# Designing a minibinder against a HEPN domain-containing protein from Chromatiaceae

Target sequence: MSPWMWLCVPARNRTVRPVWRRRSIATCCRMGSSCMADAAAAVVAAWISKAERDLASASRLLDGTPPYPDTAVYHCQQAGEKALKAYLAAHGRPIRRVHDLVLLIDTCVGLDASFSQLAEAAEILTPYGTTFRYPGAATEPHLSDALEAIDCATRILDHVRMALYG

Starting binder sequence: SNEDISEDDEEEMILAYAAIKPLMPQGMTKEDLKNVVEMLGFKSIDDLINFVSQFVHLSPEYKKIYDVLKKLAAQ

This is the structural model for those sequences.
Amino acid sequence: MSPWMWLCVPARNRTVRPVWRRRSIATCCRMGSSCMADAAAAVVAAWISKAERDLASASRLLDGTPPYPDTAVYHCQQAGEKALKAYLAAHGRPIRRVHDLVLLIDTCVGLDASFSQLAEAAEILTPYGTTFRYPGAATEPHLSDALEAIDCATRILDHVRMALYG
Amino acid sequence: SNEDISEDDEEEMILAYAAIKPLMPQGMTKEDLKNVVEMLGFKSIDDLINFVSQFVHLSPEYKKIYDVLKKLAAQ
Repeated sequence: MSPWMWLCVPARNRTVRPVWRRRSIATCCRMGSSCMADAAAAVVAAWISKAERDLASASRLLDGTPPYPDTAVYHCQQAGEKALKAYLAAHGRPIRRVHDLVLLIDTCVGLDASFSQLAEAAEILTPYGTTFRYPGAATEPHLSDALEAIDCATRILDHVRMALYG
Repeated sequence: SNEDISEDDEEEMILAYAAIKPLMPQGMTKEDLKNVVEMLGFKSIDDLINFVSQFVHLSPEYKKIYDVLKKLAAQ
């Protein structure tokens, strides 16, 4: 049994902290146990906040004139990555220095099989974390690629928010 | 892998800050530090302290966190 269990709340109240507690932790709240639940909730909220900011940035980069699809798809990958890391952190499975969304999704599937429906989105987004970051010979993404990336990142973030808060 | 400070490291420092800051007003304990190390996925207390040390000149808040962690580890 995992020593940390996180209770998700309704998605529209994302500022409400998940309170997942082992029974013994609830009785020790003034000895630092409730502070650790607050710390865990803060880490999860920080990941989600950053993921939301990345997705919003991608949208703005496409709404501008001229649009910047190369930068937008990078932020889409970042949004997906951070959303999945938030989910894993909430379930006591922190993963450092992993940028492969396929690996992150596979890890999430081990906790909740419904994440398997995001496998294709993870495959689409994974290369965007590096491929267009630097000047090079790689083909630039089209606007349609960036719109697809926004859809992929939105589906991942929505799935995670529902699983955590929903 | 040959760069110690990266965009990932900056994001991880933000997370370390988010985890530690709520613990400081109540007087962070060494047991709290052990739990933070586990929660953030670091290998040891020393691993976390060495990581945070890379950021102390970027913010007085990061310096404050580092000093607290060093003091706790010395106990």

All structures and outcomes described here are computational predictions assessed at the binding interface, not measurements.

## Binder helix 3 and target Arg96

Predicted affinity with D47E shows an improvement over the starting design. Asp47, in the binder's third helix, only grazes target Arg96, whereas Glu47 forms a salt bridge with it. The extra methylene probably brings the carboxylate within reach of the arginine. This variant becomes the reference, the design on which further edits are made.

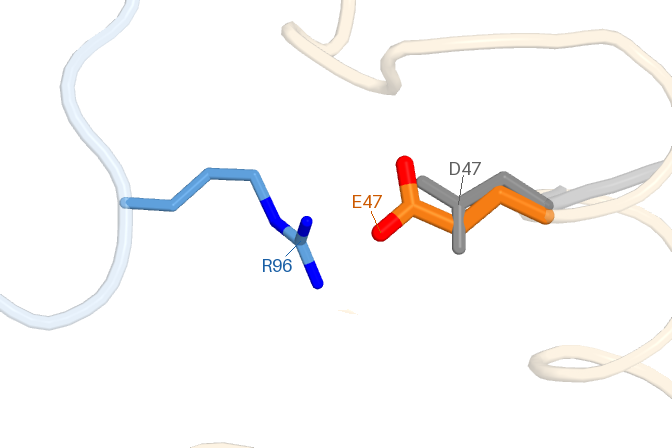
D47E beside target Arg96, with the old side chain in gray, the new one in orange and target residues in blue. Here and below, any dashes link polar atoms that lie close in one sampled model; the text follows the consensus of the predictions, so the two can differ.

## Binder helix 1 along the target surface

The affinity of the L15M/I49V variant is estimated to be much higher than that of the reference. Binder Leu15 rests against target Trp47; the longer, more flexible Met15 keeps that contact and also reaches Ala46. Nearby, binder Asp8 gains a salt bridge to target Arg97. Binder position 49, in helix 3, makes no lasting target contact with either side chain. Met15 is therefore the likelier contributor, although neither edit is tested alone. Both are carried forward.

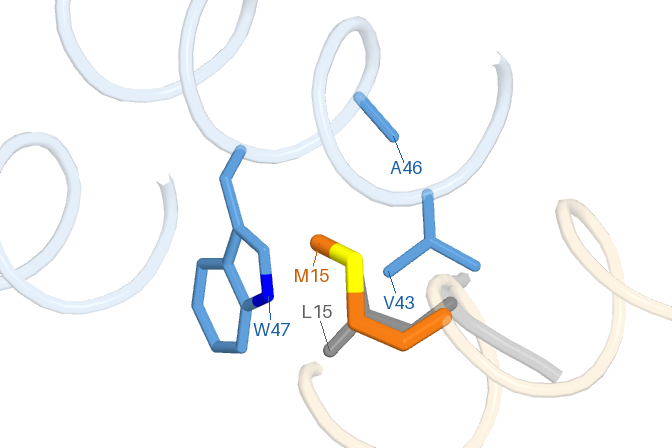
L15M with target Val43, Ala46 and Trp47.

Introducing A18K gives a decline in predicted binding. Binder Ala18 fits against target Ala42 and Val43. Lysine trades Val43 for Ala46, and the salt bridge from binder Asp8 to target Arg97 is lost. A long, charged side chain seems poorly suited to this nonpolar stretch of target helix, and Ala18 is retained.

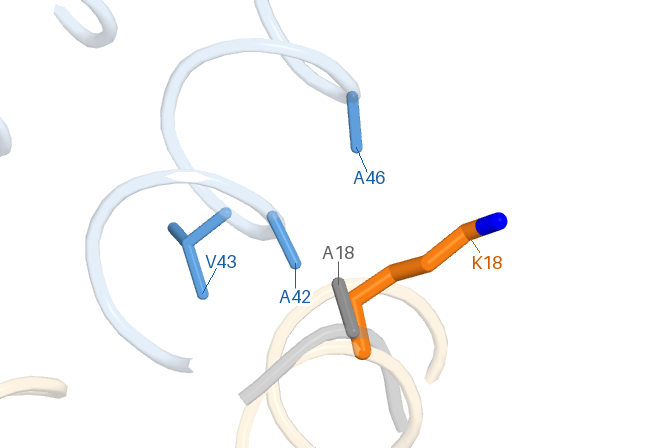
A18K with target Ala42, Val43 and Ala46.

The predicted effect of E12L is much weaker binding. Binder Glu12 forms salt bridges with both Arg96 and Arg97 in a target loop. Leucine lies against Arg96 but cannot pair with either charge. Binder Asp8 also loses its bridge to Arg97 and sits near the like-charged target Glu81, suggesting that the disturbance spreads through the charge network. The edit is dropped.

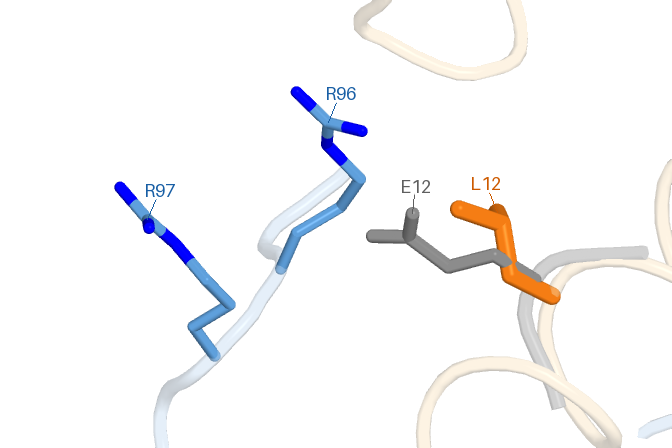
E12L with target Arg96 and Arg97.

Once L23A is introduced, the design is predicted to become a much weaker binder. Binder Leu23 covers target Ser34, Met36 and Ala39, while alanine is too short to hold any steady contact. Binder Ala18 also loses target Val43, and Asp8 its bridge to Arg97. Leucine appears to anchor this end of the helix, and it stays.

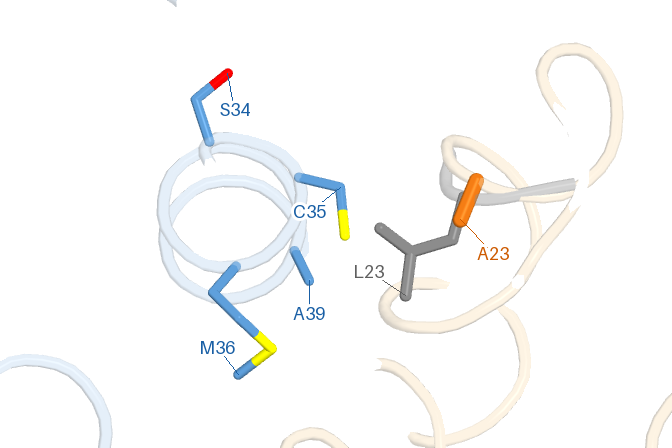
L23A with target Ser34, Cys35, Met36 and Ala39.

## Around target Met36 and the arginine pair

When D32V and V36L are made together, predicted binding goes down sharply. Both positions lie in binder helix 2 and only brush target Met36, before and after the edits. Binder Ala18 loses its contacts with target Ala42 and Val43, although Glu7 gains a salt bridge to target Arg133. The helices may sit differently, but the local contacts do not explain so large a decline. Neither edit is kept.

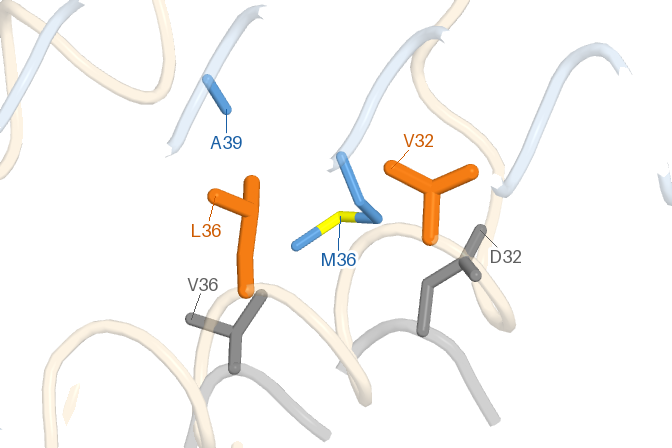
D32V and V36L with target Met36 and Ala39.

Predicted affinity with E12M and V36I shows a large decline from the reference. Binder Ile36 makes fuller contact with target Met36 than valine does. Met12, however, merely leans on target Arg96, giving up the glutamate's salt bridges to both arginines. The pair is set aside.

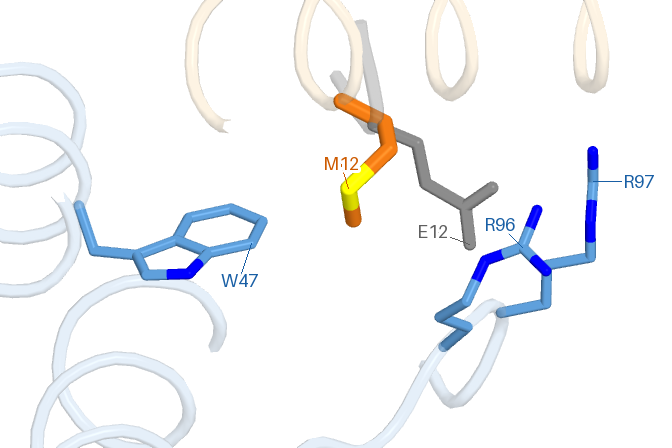
E12M with target Trp47, Arg96 and Arg97.

The affinity of the variant carrying only E12M is estimated to be far lower than that of the reference. This edit is thus sufficient for a large decline without V36I. As with leucine, the salt bridges from position 12 disappear, along with that between binder Asp8 and target Arg97. Nonpolar contact seems a poor substitute for charge pairing here, and Glu12 remains.

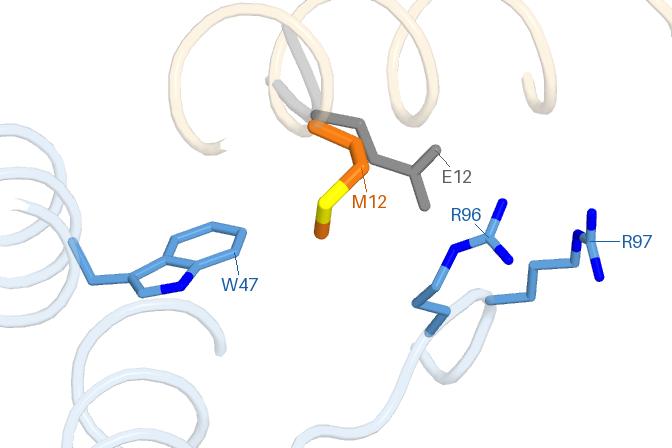
E12M alone with target Trp47, Arg96 and Arg97.

## Binder helix 3 near target Arg97

Introducing F51L gives an improvement in predicted binding. Binder Phe51 has only a glancing contact with target Arg97, and Leu51 has no consistent target contact. The new contact arises elsewhere, between binder Leu40 and target Val43. The smaller side chain may let the binder's helices settle more favorably, which would make the effect indirect. This variant becomes the reference.

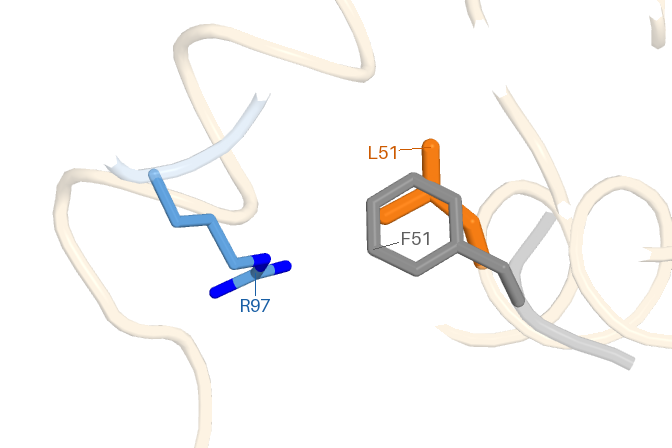
F51L near target Arg97.

## The rim around binder positions 22, 26 and 38

The expected effect of P22V with E38K is that binding gets neither stronger nor weaker. Binder Pro22, in helix 1, skims the target surface, whereas valine packs against target Asp38 and Ala39. In binder helix 2, Glu38 lightly touches target Trp4 and Pro94, and lysine only Pro94. Binder Glu7 meanwhile loses its hydrogen bond to target Tyr74, so gains and losses may cancel. The reference is unchanged.

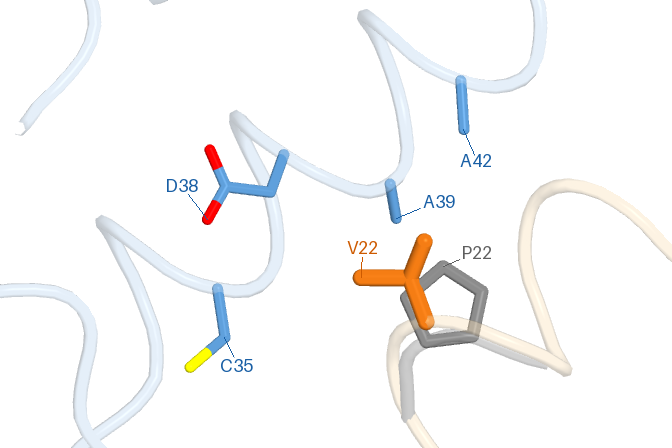
P22V with target Cys35, Asp38, Ala39 and Ala42.

Once E38Q is introduced, the design is predicted to be neither a tighter nor a weaker binder. Glutamine removes the charge and keeps only a faint contact with target Pro94. Binder Glu38 has no salt bridge to the target to lose, which may explain the indifference. The edit is not adopted.

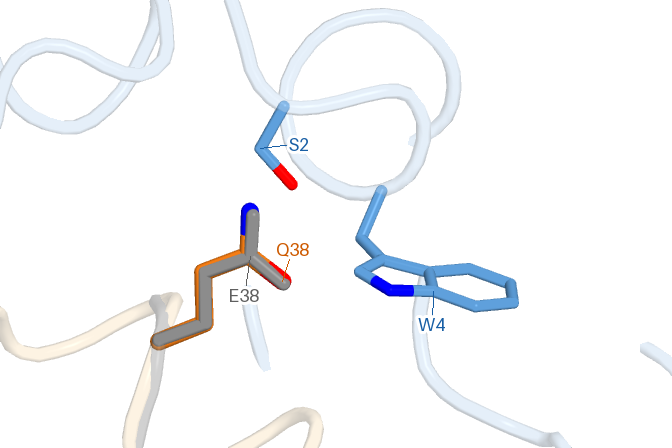
E38Q near target Ser2 and Trp4.

When P22G and E38M are made together, predicted binding stays about where it is. Glycine gives up the proline's light contacts, while binder Met38 comes to rest on target Pro3. Together with the preceding variants, this suggests that both positions tolerate varied chemistry. Neither edit is carried forward.

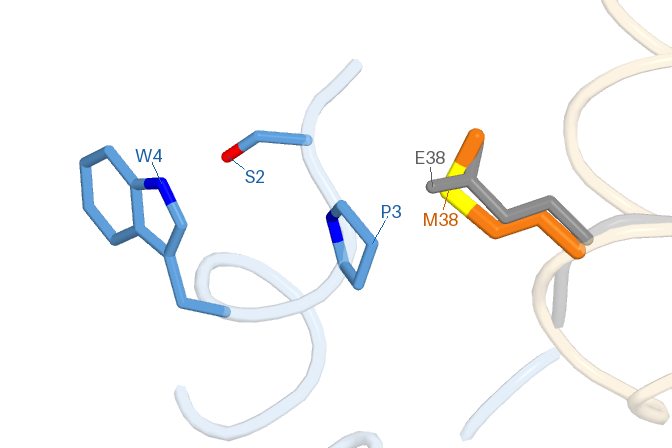
E38M with target Ser2, Pro3 and Trp4.

Predicted affinity with E12D and Q26W shows a decline from the reference. Binder Asp12 still bridges target Arg96 and Arg97 but no longer packs along Arg97. Binder Trp26 just reaches target Cys29 and Cys35, where the reference's glutamine has no steady partner. The shorter acid or the poorly accommodated ring could be responsible, and the variant cannot separate them. Both are dropped.

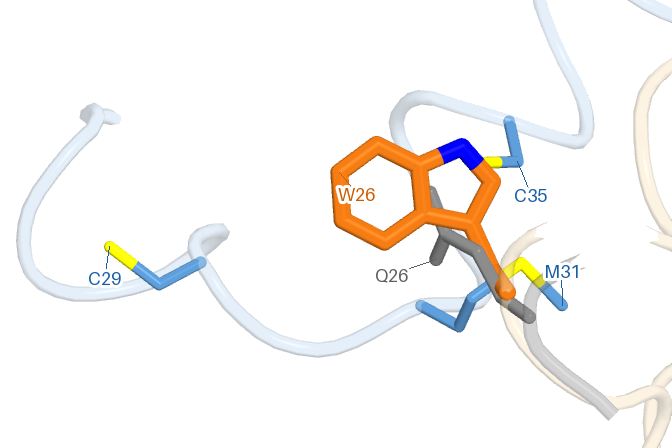
Q26W near target Cys29, Met31 and Cys35.

## The basic loop and the nonpolar target helix

The affinity of the D8Q/A19F variant is estimated to be much lower than that of the reference. No reliable bound arrangement is predicted, so its contacts cannot be interpreted. In the reference, binder Asp8 forms a salt bridge with target Arg97 and a hydrogen bond with His99, while binder Ala19 lies close to target Ala39 and Val43. Removing the charge, crowding that space with a ring, or both could be at fault. The reference stands.

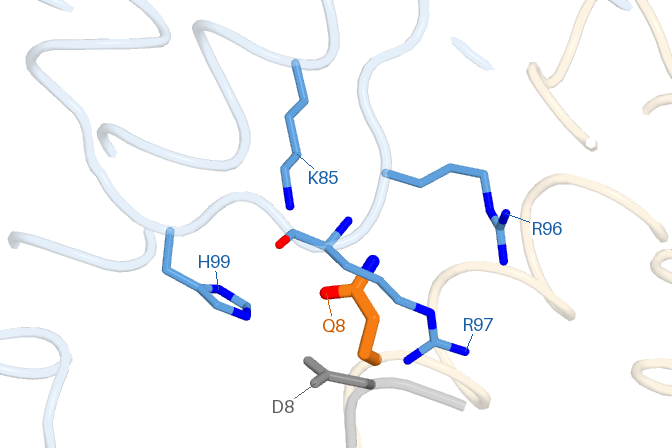
D8Q with target Lys85, Arg96, Arg97 and His99.

Introducing M39L gives no appreciable shift in predicted binding. Met39, in binder helix 2, contacts target Trp4, Ala39 and Ala40. Leucine keeps both alanines but loses Trp4, suggesting that covering the alanines matters more than reaching the tryptophan. Methionine is retained.

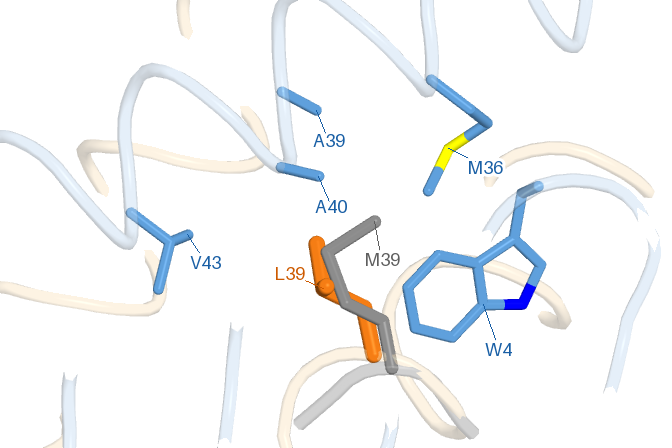
M39L with target Trp4, Met36, Ala39, Ala40 and Val43.

The modelled effect of Q26N is to leave binding essentially unchanged. Binder Gln26 has no persistent target contact, and the shorter asparagine only grazes target Cys35. Exchanging amides at this edge seems to matter little, and the edit is not kept.

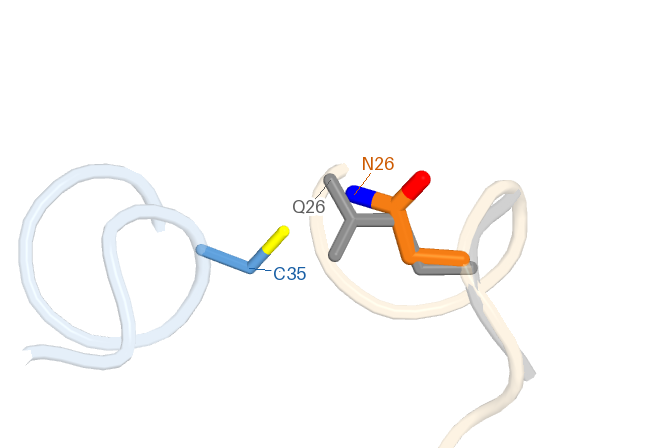
Q26N near target Cys35.

## What the target favors

The best design carries D47E, L15M, I49V and F51L. It has a confidently modelled interface and is predicted to bind far better than the starting design.

Final binder sequence: SNEDISEDDEEEMIMAYAAIKPLMPQGMTKEDLKNVVEMLGFKSIDELVNLVSQFVHLSPEYKKIYDVLKKLAAQ

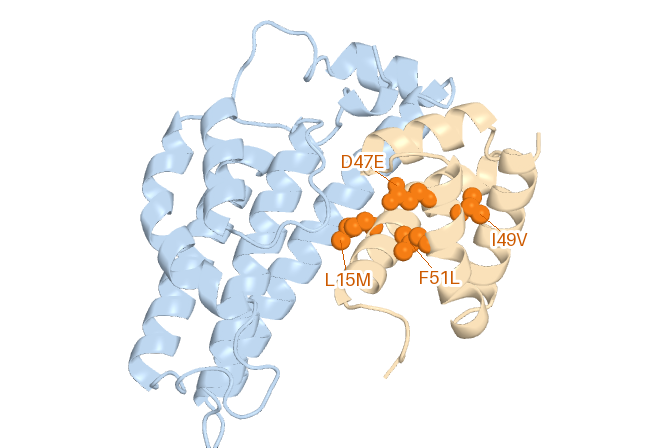
The final complex, with the target in pale blue, the binder in pale orange and side chains that differ from the start as orange spheres.

The predictions favor acidic binder residues around the target's Arg96–Arg97 loop. Glutamate at position 12 engages both arginines, glutamate at 47 reaches Arg96, and Asp8 and Asp9 pair with Arg97. Binder Glu7 and Glu11 extend this network to target Arg133 and Lys85.

Along the target helix from Met36 to Trp47, the predictions favor nonpolar side chains of suitable size: methionine at binder position 15, a small alanine at 18, leucine at 23, and methionine or leucine at 39. Behind the interface, leucine is preferred to phenylalanine at 51. Positions 22 and 38 appear permissive, and 26 accepts either amide.

The changes to avoid, according to the predictions, are a nonpolar residue at 12, lysine at 18 and truncation of Leu23. The pairs D32V/V36L, E12D/Q26W and D8Q/A19F are also disfavored, although the share of each edit is unresolved.